Engineer: A phenylalanine sits amid the helices of this site, on a bacterial NifU family protein. The binder is a 94-residue minibinder.

Target: MASPVEFVVEHFNEIVKPDGGSVELLGVEGAAVRVAYSPGVNEECETCVIRAEDLADMLRETLKQHDPSVEQVVVETPPE

Starting binder: NELMEKMMLYMFVMNVFELILKQAKDPEQERAMLLKLILALLKQLKDSPEATKILNELKEKLKNFVKMSEKERKEFKEEIRDKLEDILEDHINQ

Backbone model:
Amino acid sequence: MASPVEFVVEHFNEIVKPDGGSVELLGVEGAAVRVAYSPGVNEECETCVIRAEDLADMLRETLKQHDPSVEQVVVETPPE
Amino acid sequence: NELMEKMMLYMFVMNVFELILKQAKDPEQERAMLLKLILALLKQLKDSPEATKILNELKEKLKNFVKMSEKERKEFKEEIRDKLEDILEDHINQ
């Protein structure tokens, strides 16, 4: 059974897959959760791809409900 | 375990749905984010014909989301919320 953090990250990974993106848990250190986010591409609608800062906000709010000890989410994206 | 995972899925989906409504800047972005949530849920609940039918109906209606009036979009978002809650409650109770 995945931890609450792993559960949330895995399901956000499913949400971004239609863009060709991915979300991967890098680690948990104290109250901070670190993820790698590859946003994917949508040339016809760039705003349809979730921005890293928006993903960080969504992850933080969602993780806090599943694991109240989480206070921060750090999202790392690859260089373009 | 299984019950816990179903309850976590309920929490996840409804929280993400509400975050989409708060964060989307325009109807095109809102439609795209709602579609992603629906597609993810279709995958999670692929073994439920009832959920699949409802989710596909929502997906079809979503094709016209941007062309709807603001009143129509508001009403449709309430329909989505109600249907998602029903689907997820049924999933928990199975």
């Amino acid at each position: 059974m995945a931890s609450p953090v792993e559960f949330v990250v895995e399901h956000f990974n499913e949400i971004v897959k239609p863009d060709g993106g991915s979300v991967e848990l890098l680690g948990v250190e104290g109250a901070a959760v670190r993820v790698a986010y590859s946003p994917g591409v949508n040339e016809e609608c760039e705003t349809c791809v979730i921005r890293a800062e928006d993903l960080a906000d969504m992850l933080r709010e969602t993780l806090k409900q599943h694991d109240p000890s989480v206070e921060q989410v750090v999202v790392e994206t690859p260089p373009e | 375990n299984e019950l816990m995972e179903k309850m976590m899925l309920y929490m996840f989906v409804m929280n993400v749905f509400e975050l989409i409504l708060k964060q989307a800047k325009d109807p095109e972005q809102e439609r795209a984010m709602l579609l992603k949530l629906i597609l993810a849920l279709l995958k999670q609940l692929k073994d439920s014909p009832e959920a699949t039918k409802i989710l596909n109906e929502l997906k079809e209606k979503l094709k016209n989301f941007v062309k709807m009036s603001e009143k129509e979009r508001k009403e449709f978002k309430e329909e989505i919320r109600d249907k998602l809650e029903d689907i997820l409650e049924d999933h928990i109770n199975q």

How should I read the comparisons?

Analyst: The structures are computed, and every verdict on binding is a prediction from a modelled interface, not a measurement. Each mutant of the binder is compared with the reference, the best design so far.

Engineer: What about asparagine 1 to isoleucine with lysine 43 to histidine?

Analyst: The pair is predicted to impair binding. Lys43 forms a salt bridge with target Glu14, which the shorter, mostly uncharged histidine only grazes. Ile1 also loosens contact with target Met1. The lost charge pair plausibly matters more.

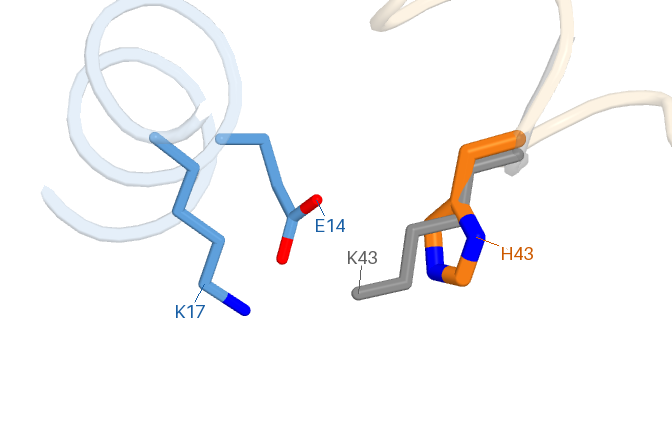
Lysine 43 to histidine near target Glu14 and Lys17, with the old side chain gray, the new one orange and target residues blue. Here and below, any dashes link polar atoms that lie close in one sampled model; some don't hold up in repeat predictions, and the text doesn't count them.

Engineer: Asparagine 1 to leucine, leucine 19 to valine and glutamine 23 to tyrosine?

Analyst: This mutant ranks lower. Leu19 lies against target Met58 and Glu61, while the shorter valine reaches only Met58. Tyr23 leaves Met58 for target Asp57 and a hydrogen bond to Glu61, and Leu1 hardly meets the target. Thinner cover over the hydrophobic Met58 may outweigh the polar gains.

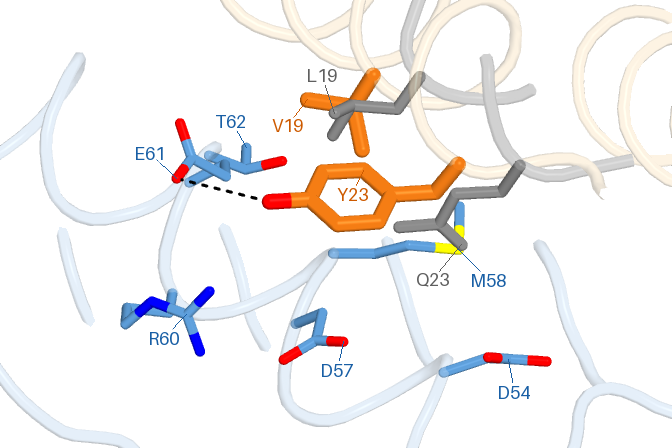
Glutamine 23 to tyrosine and leucine 19 to valine, with target Asp57, Met58 and Glu61.

Engineer: Phenylalanine 12 to leucine with glutamate 28 to serine?

Analyst: That is expected to hurt badly. In the first helix, binder Phe12 nestles among the target's Val8, His11, Ile15, Thr62 and its own Phe12, the central phenylalanine. Leucine shifts toward target Phe7 and loses Phe12, Ile15 and Thr62, suggesting it underfills this pocket. Ser28 also loosens the hold on target Cys45.

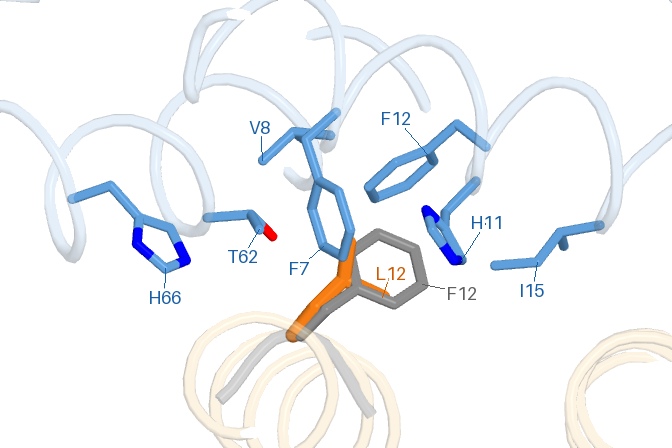
Phenylalanine 12 to leucine among target Val8, His11, Phe12 and Ile15.

Engineer: Proline 27 to alanine, alanine 32 to serine and alanine 40 to tyrosine?

Analyst: Together they are predicted to be neutral, so the reference stays. Position 27 has no lasting contact either way, and Ser32 only brushes target Cys48. Tyr40 adds packing and a hydrogen bond with target His11, but binder Gln29 loses its bond to the backbone of target Thr47. Gains and losses may cancel.

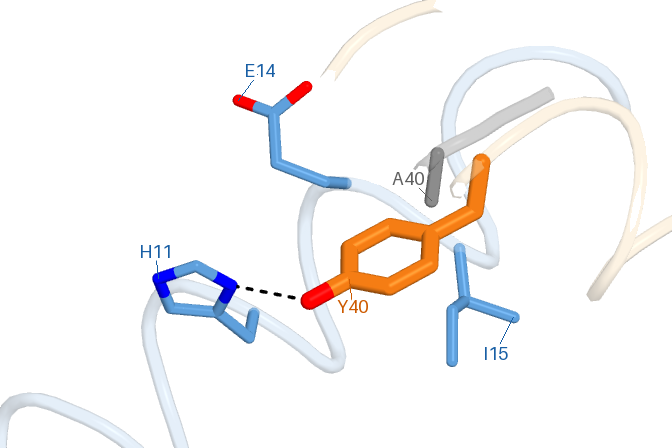
Alanine 40 to tyrosine beside target His11, Glu14 and Ile15.

Engineer: Leucine 19 to tyrosine and alanine 32 to leucine?

Analyst: The mutant ranks far lower. Tyr19 trades target Glu61 for Asp57, and Leu32 touches target Cys45 as well as Cys48. Elsewhere, binder Met8 loses its backbone hydrogen bond to target His66, and binder Phe12 loses target Thr62. The added bulk may push the binder out of its seat.

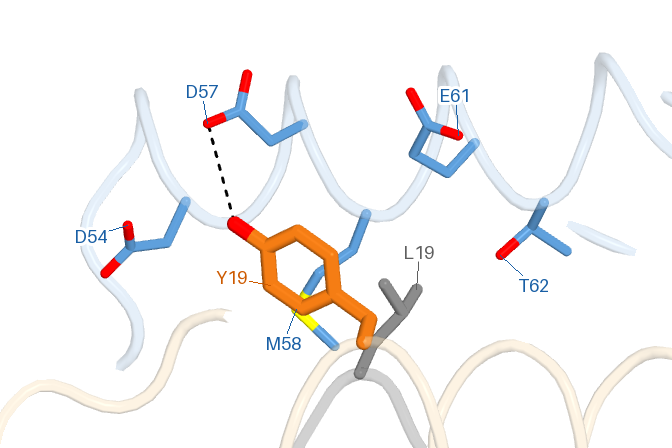
Leucine 19 to tyrosine near target Asp57, Met58 and Glu61.

Engineer: Leucine 9 to phenylalanine and phenylalanine 12 to tyrosine?

Analyst: They are predicted to be strongly deleterious. Phe9 keeps target Phe7 and adds His11. Tyr12 hydrogen-bonds to the backbone of that histidine but gives up target Val8, Ile15 and Thr62. A hydroxyl probably suits this largely nonpolar pocket poorly, though Phe9 may share the cost.

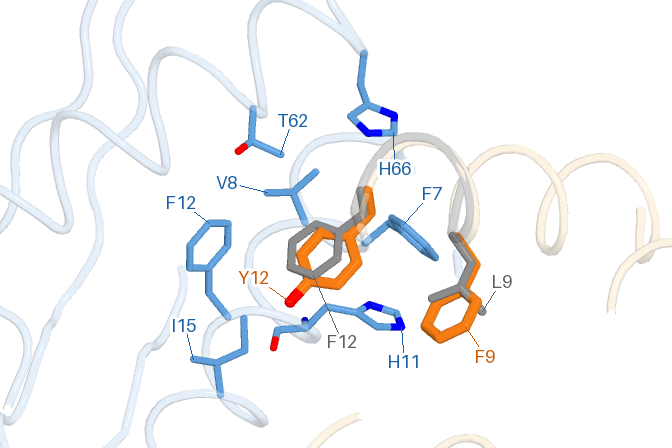
Phenylalanine 12 to tyrosine and leucine 9 to phenylalanine, with target Phe7, His11 and Phe12.

Engineer: Glutamate 5 to asparagine, methionine 8 to tyrosine and lysine 36 to tyrosine?

Analyst: These rank far lower, and no reliable bound arrangement emerges. In the reference, Glu5 touches target Met1, and Met8 lies against target Phe7 and His66. Lys36, in the second helix, forms a salt bridge with target Asp19 and a hydrogen bond to the backbone of target Cys48. Tyrosine cannot supply that charge, but the cause remains uncertain.

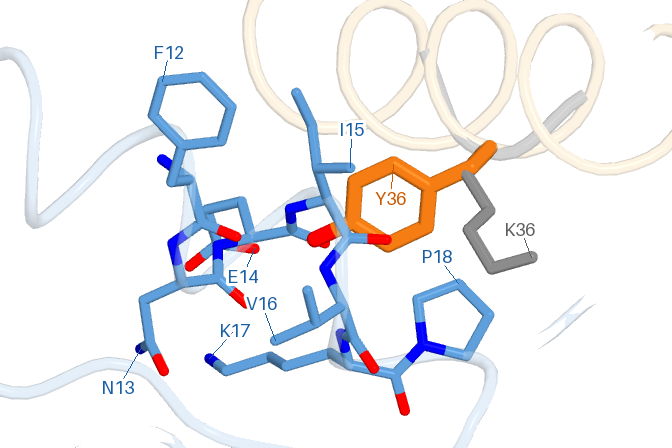
Lysine 36 to tyrosine, laid onto the reference pose, near target Ile15 and Pro18.

Engineer: Methionine 11 to tyrosine, phenylalanine 12 to alanine and leucine 39 to isoleucine?

Analyst: Binding is predicted to suffer greatly, and the binder's placement is uncertain. Met11 normally rests on target Gln65 and His66, and Leu39 on target Pro18. Alanine at 12 would leave the central pocket nearly empty, a likely contributor.

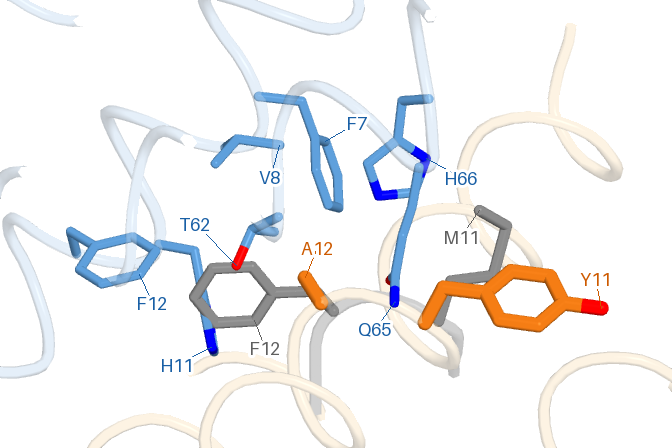
Phenylalanine 12 to alanine and methionine 11 to tyrosine, with target Phe12, Gln65 and His66.

Engineer: Lysine 36 to phenylalanine with glutamine 44 to asparagine?

Analyst: This is expected to hurt severely, again without a dependable pose. Phenylalanine can neither pair with target Asp19 nor donate a side-chain hydrogen bond. Asparagine may also fall short of target His11, which Gln44 bonds to.

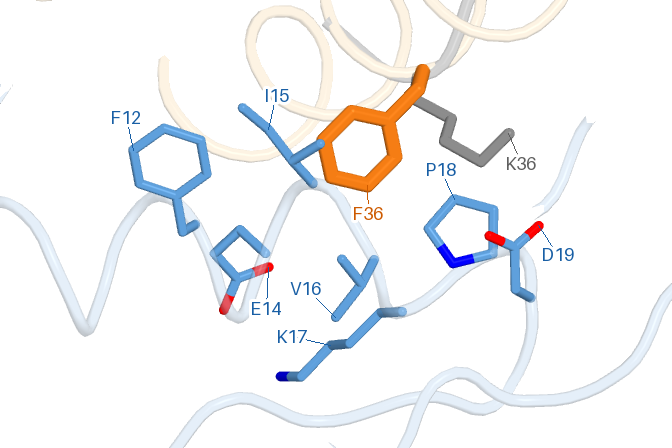
Lysine 36 to phenylalanine, laid onto the reference pose, near target Ile15 and Asp19.

Engineer: Glutamate 2 to valine, phenylalanine 12 to leucine and lysine 36 to asparagine?

Analyst: The combination is predicted to impair binding. Position 2 makes no stable contact, and Leu12 again loses target Phe12, Ile15 and Thr62. Asn36 replaces the salt bridge with hydrogen bonds to target Asp19 and the Ile15 backbone. Those and new packing nearby may explain why the drop is smaller than with the earlier Leu12 mutant.

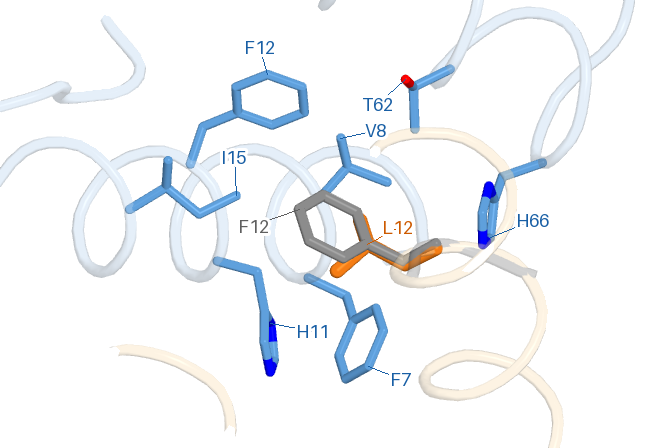
Phenylalanine 12 to leucine, with target Phe7, Phe12, Ile15 and Thr62.

Engineer: Asparagine 15 to threonine and lysine 25 to arginine?

Analyst: This mutant ranks higher and becomes the reference. Thr15 swaps a hydrogen bond to target Thr62 for packing, while keeping the bond to target Gln65. In the binder's loop, Lys25 sits near the like-charged target Arg51. Arg25 does too, but packs against it, as flat guanidinium groups can, and forms a salt bridge with target Asp54. Either mutation could supply the gain.

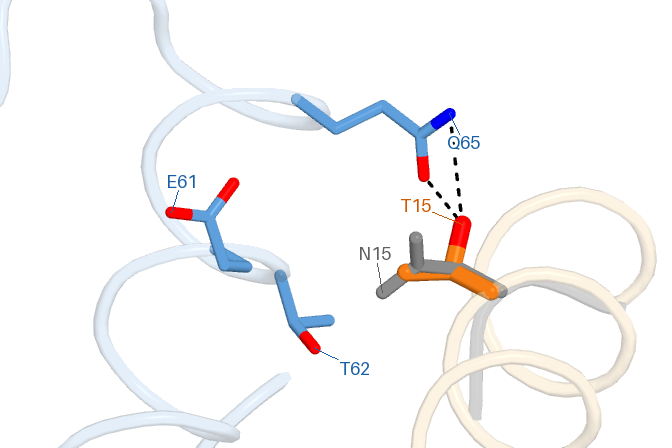
Asparagine 15 to threonine beside target Glu61, Thr62 and Gln65.

Engineer: Leucine 9 to lysine, methionine 11 to tyrosine and leucine 37 to tryptophan?

Analyst: They are predicted to be highly deleterious. Lys9 puts a charged side chain against target Phe7, Tyr11 moves from target His66 to Gln65, and Trp37 only skims the surface. Binder Met8 loses both Phe7 and its bond to His66, so the first helix appears less well seated.

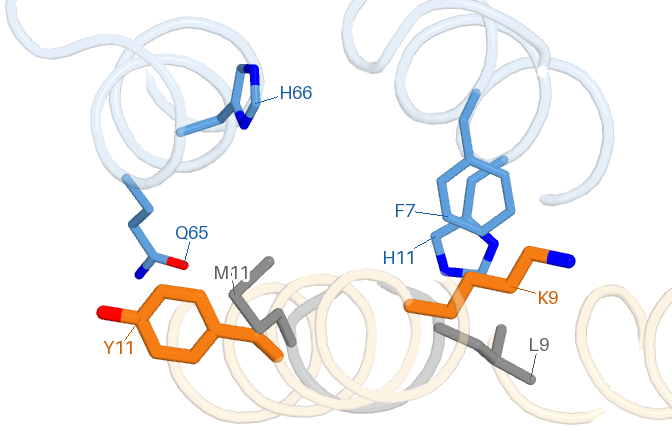
Methionine 11 to tyrosine and leucine 9 to lysine, with target Phe7, Gln65 and His66.

Engineer: Phenylalanine 12 to tyrosine, threonine 15 to aspartate and lysine 36 to glutamate?

Analyst: The mutant ranks much lower, with no trustworthy placement. Glu36 would face target Asp19 with the same charge, Tyr12 would bring a hydroxyl into the pocket, and Asp15 would add charge where threonine packs on target Thr62. Any of these could contribute.

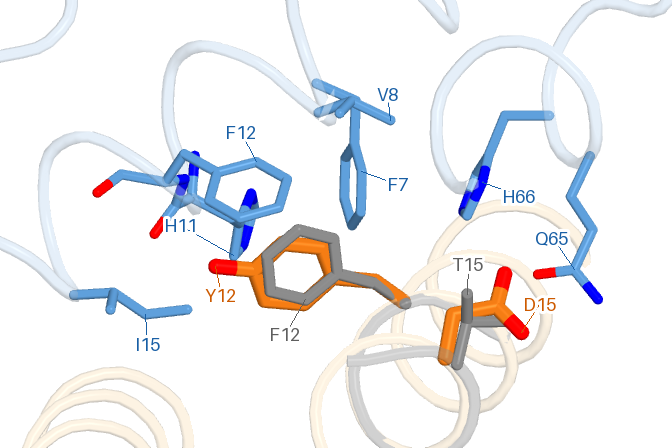
Phenylalanine 12 to tyrosine and threonine 15 to aspartate, laid onto the reference pose, near target Phe12 and Gln65.

Engineer: Asparagine 1 to serine, methionine 11 to leucine and alanine 32 to serine?

Analyst: These are predicted to improve binding, and all carry forward. Leu11 covers target Gln65 and His66, whereas Met11 in the reference reaches only His66. Ser32 stays against target Cys48, Ser1 lets go of target Met1, and binder Thr15 loses Gln65. Leucine's fit may help, but the contacts do not fully explain the gain.

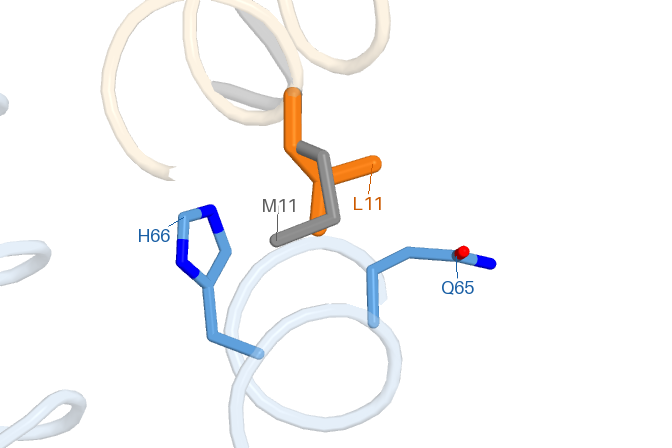
Methionine 11 to leucine against target Gln65 and His66.

Engineer: Glutamine 23 to methionine, aspartate 26 to serine and glutamine 44 to aspartate?

Analyst: The set is predicted to be beneficial, giving a new reference. Met23 keeps target Met58 and extends to Asp54, and its flexible, nonpolar chain plausibly suits a neighbouring methionine. Ser26 gives up a faint contact with target Thr47, while Asp44 preserves the hydrogen bond to target His11.

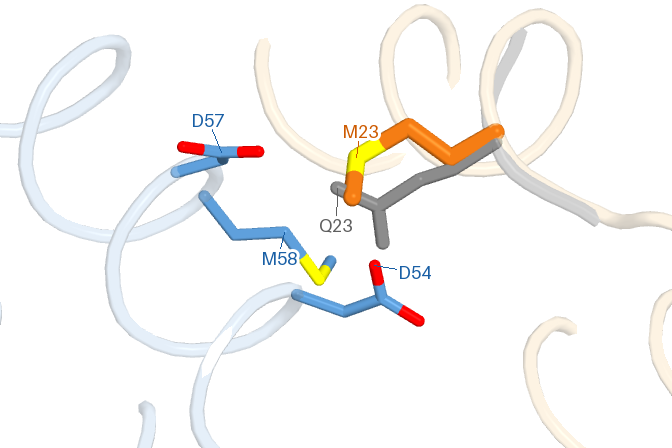
Glutamine 23 to methionine with target Asp54, Asp57 and Met58.

Engineer: Leucine 11 to threonine, glutamine 29 to isoleucine and lysine 36 to isoleucine?

Analyst: That is expected to hurt a great deal. Thr11 keeps leucine's neighbours. Ile29 and Ile36 still pack against the target, but lose the bonds to its Thr47 and Cys48 backbone and the salt bridge with Asp19. Nonpolar contact seems a poor substitute here.

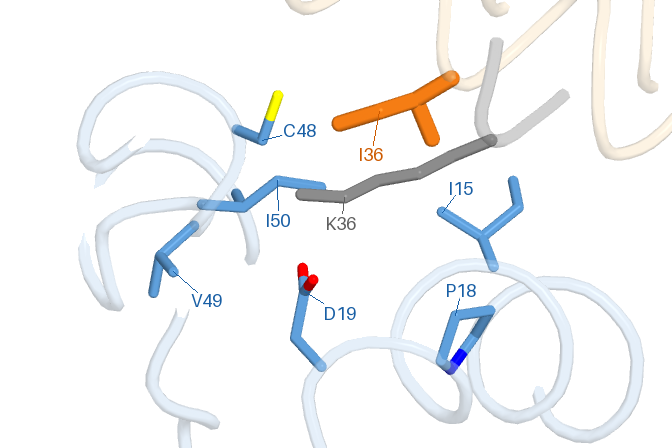
Lysine 36 to isoleucine near target Ile15, Asp19 and Cys48.

Engineer: Serine 1 to leucine, leucine 9 to lysine and serine 32 to isoleucine?

Analyst: This one ranks far lower. Leu1 gains packing on target Met1, but Lys9 scarcely reaches target Phe7, and binder Asp44 loses its bond to target His11. Ile32 still meets target Cys48 and may crowd it, consistent with the earlier Leu32 mutant.

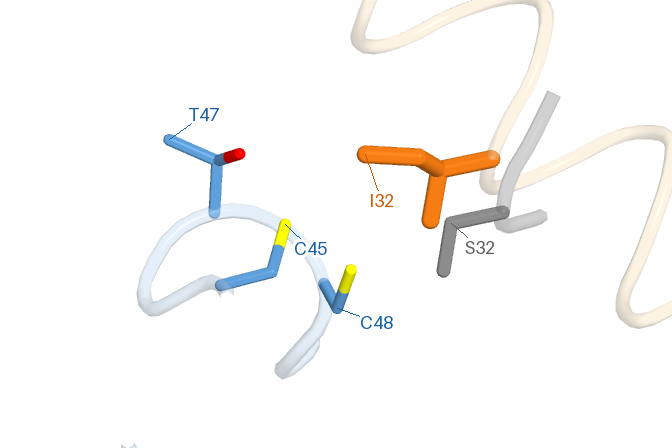
Serine 32 to isoleucine beside target Cys45, Thr47 and Cys48.

Engineer: Which design is best overall?

Analyst: The reference carrying Ser1, Leu11, Thr15, Met23, Arg25, Ser26, Ser32 and Asp44. It ranks far above the start, and its interface is predicted with confidence.

Final binder: SELMEKMMLYLFVMTVFELILKMARSPEQERSMLLKLILALLKDLKDSPEATKILNELKEKLKNFVKMSEKERKEFKEEIRDKLEDILEDHINQ

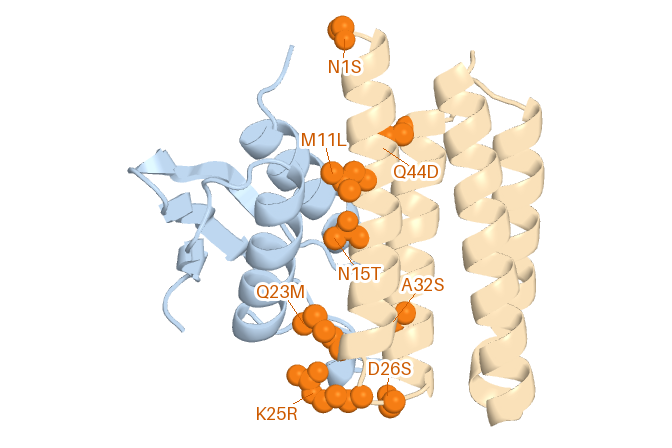
The final complex, with the target pale blue, the binder pale orange and side chains that differ from the start as orange spheres.

Engineer: So what does this target want from a binder?

Analyst: The mutations come in groups, so individual roles are inferred. The predictions favor phenylalanine at binder position 12, in the pocket around target Phe12, and lysine at 36, bonding to target Asp19 and the Cys48 backbone. Every mutant replacing either ranks lower.

Around these, they favor nonpolar side chains: Met8 and Leu9 on target Phe7, Leu11 on target His66, and Leu19 and Met23 on target Met58, with Thr15 packing on target Thr62. On the polar side, binder Arg25 pairs with target Asp54 and binder Lys43 with target Glu14, while binder Gln29 and Asp44 hydrogen-bond to target Thr47 and His11.

They disfavor anything bulkier than alanine or serine at binder position 32, lysine at 9, aromatic rings at 9, 11 or 19, and trading the charge at 36 or 43 for packing.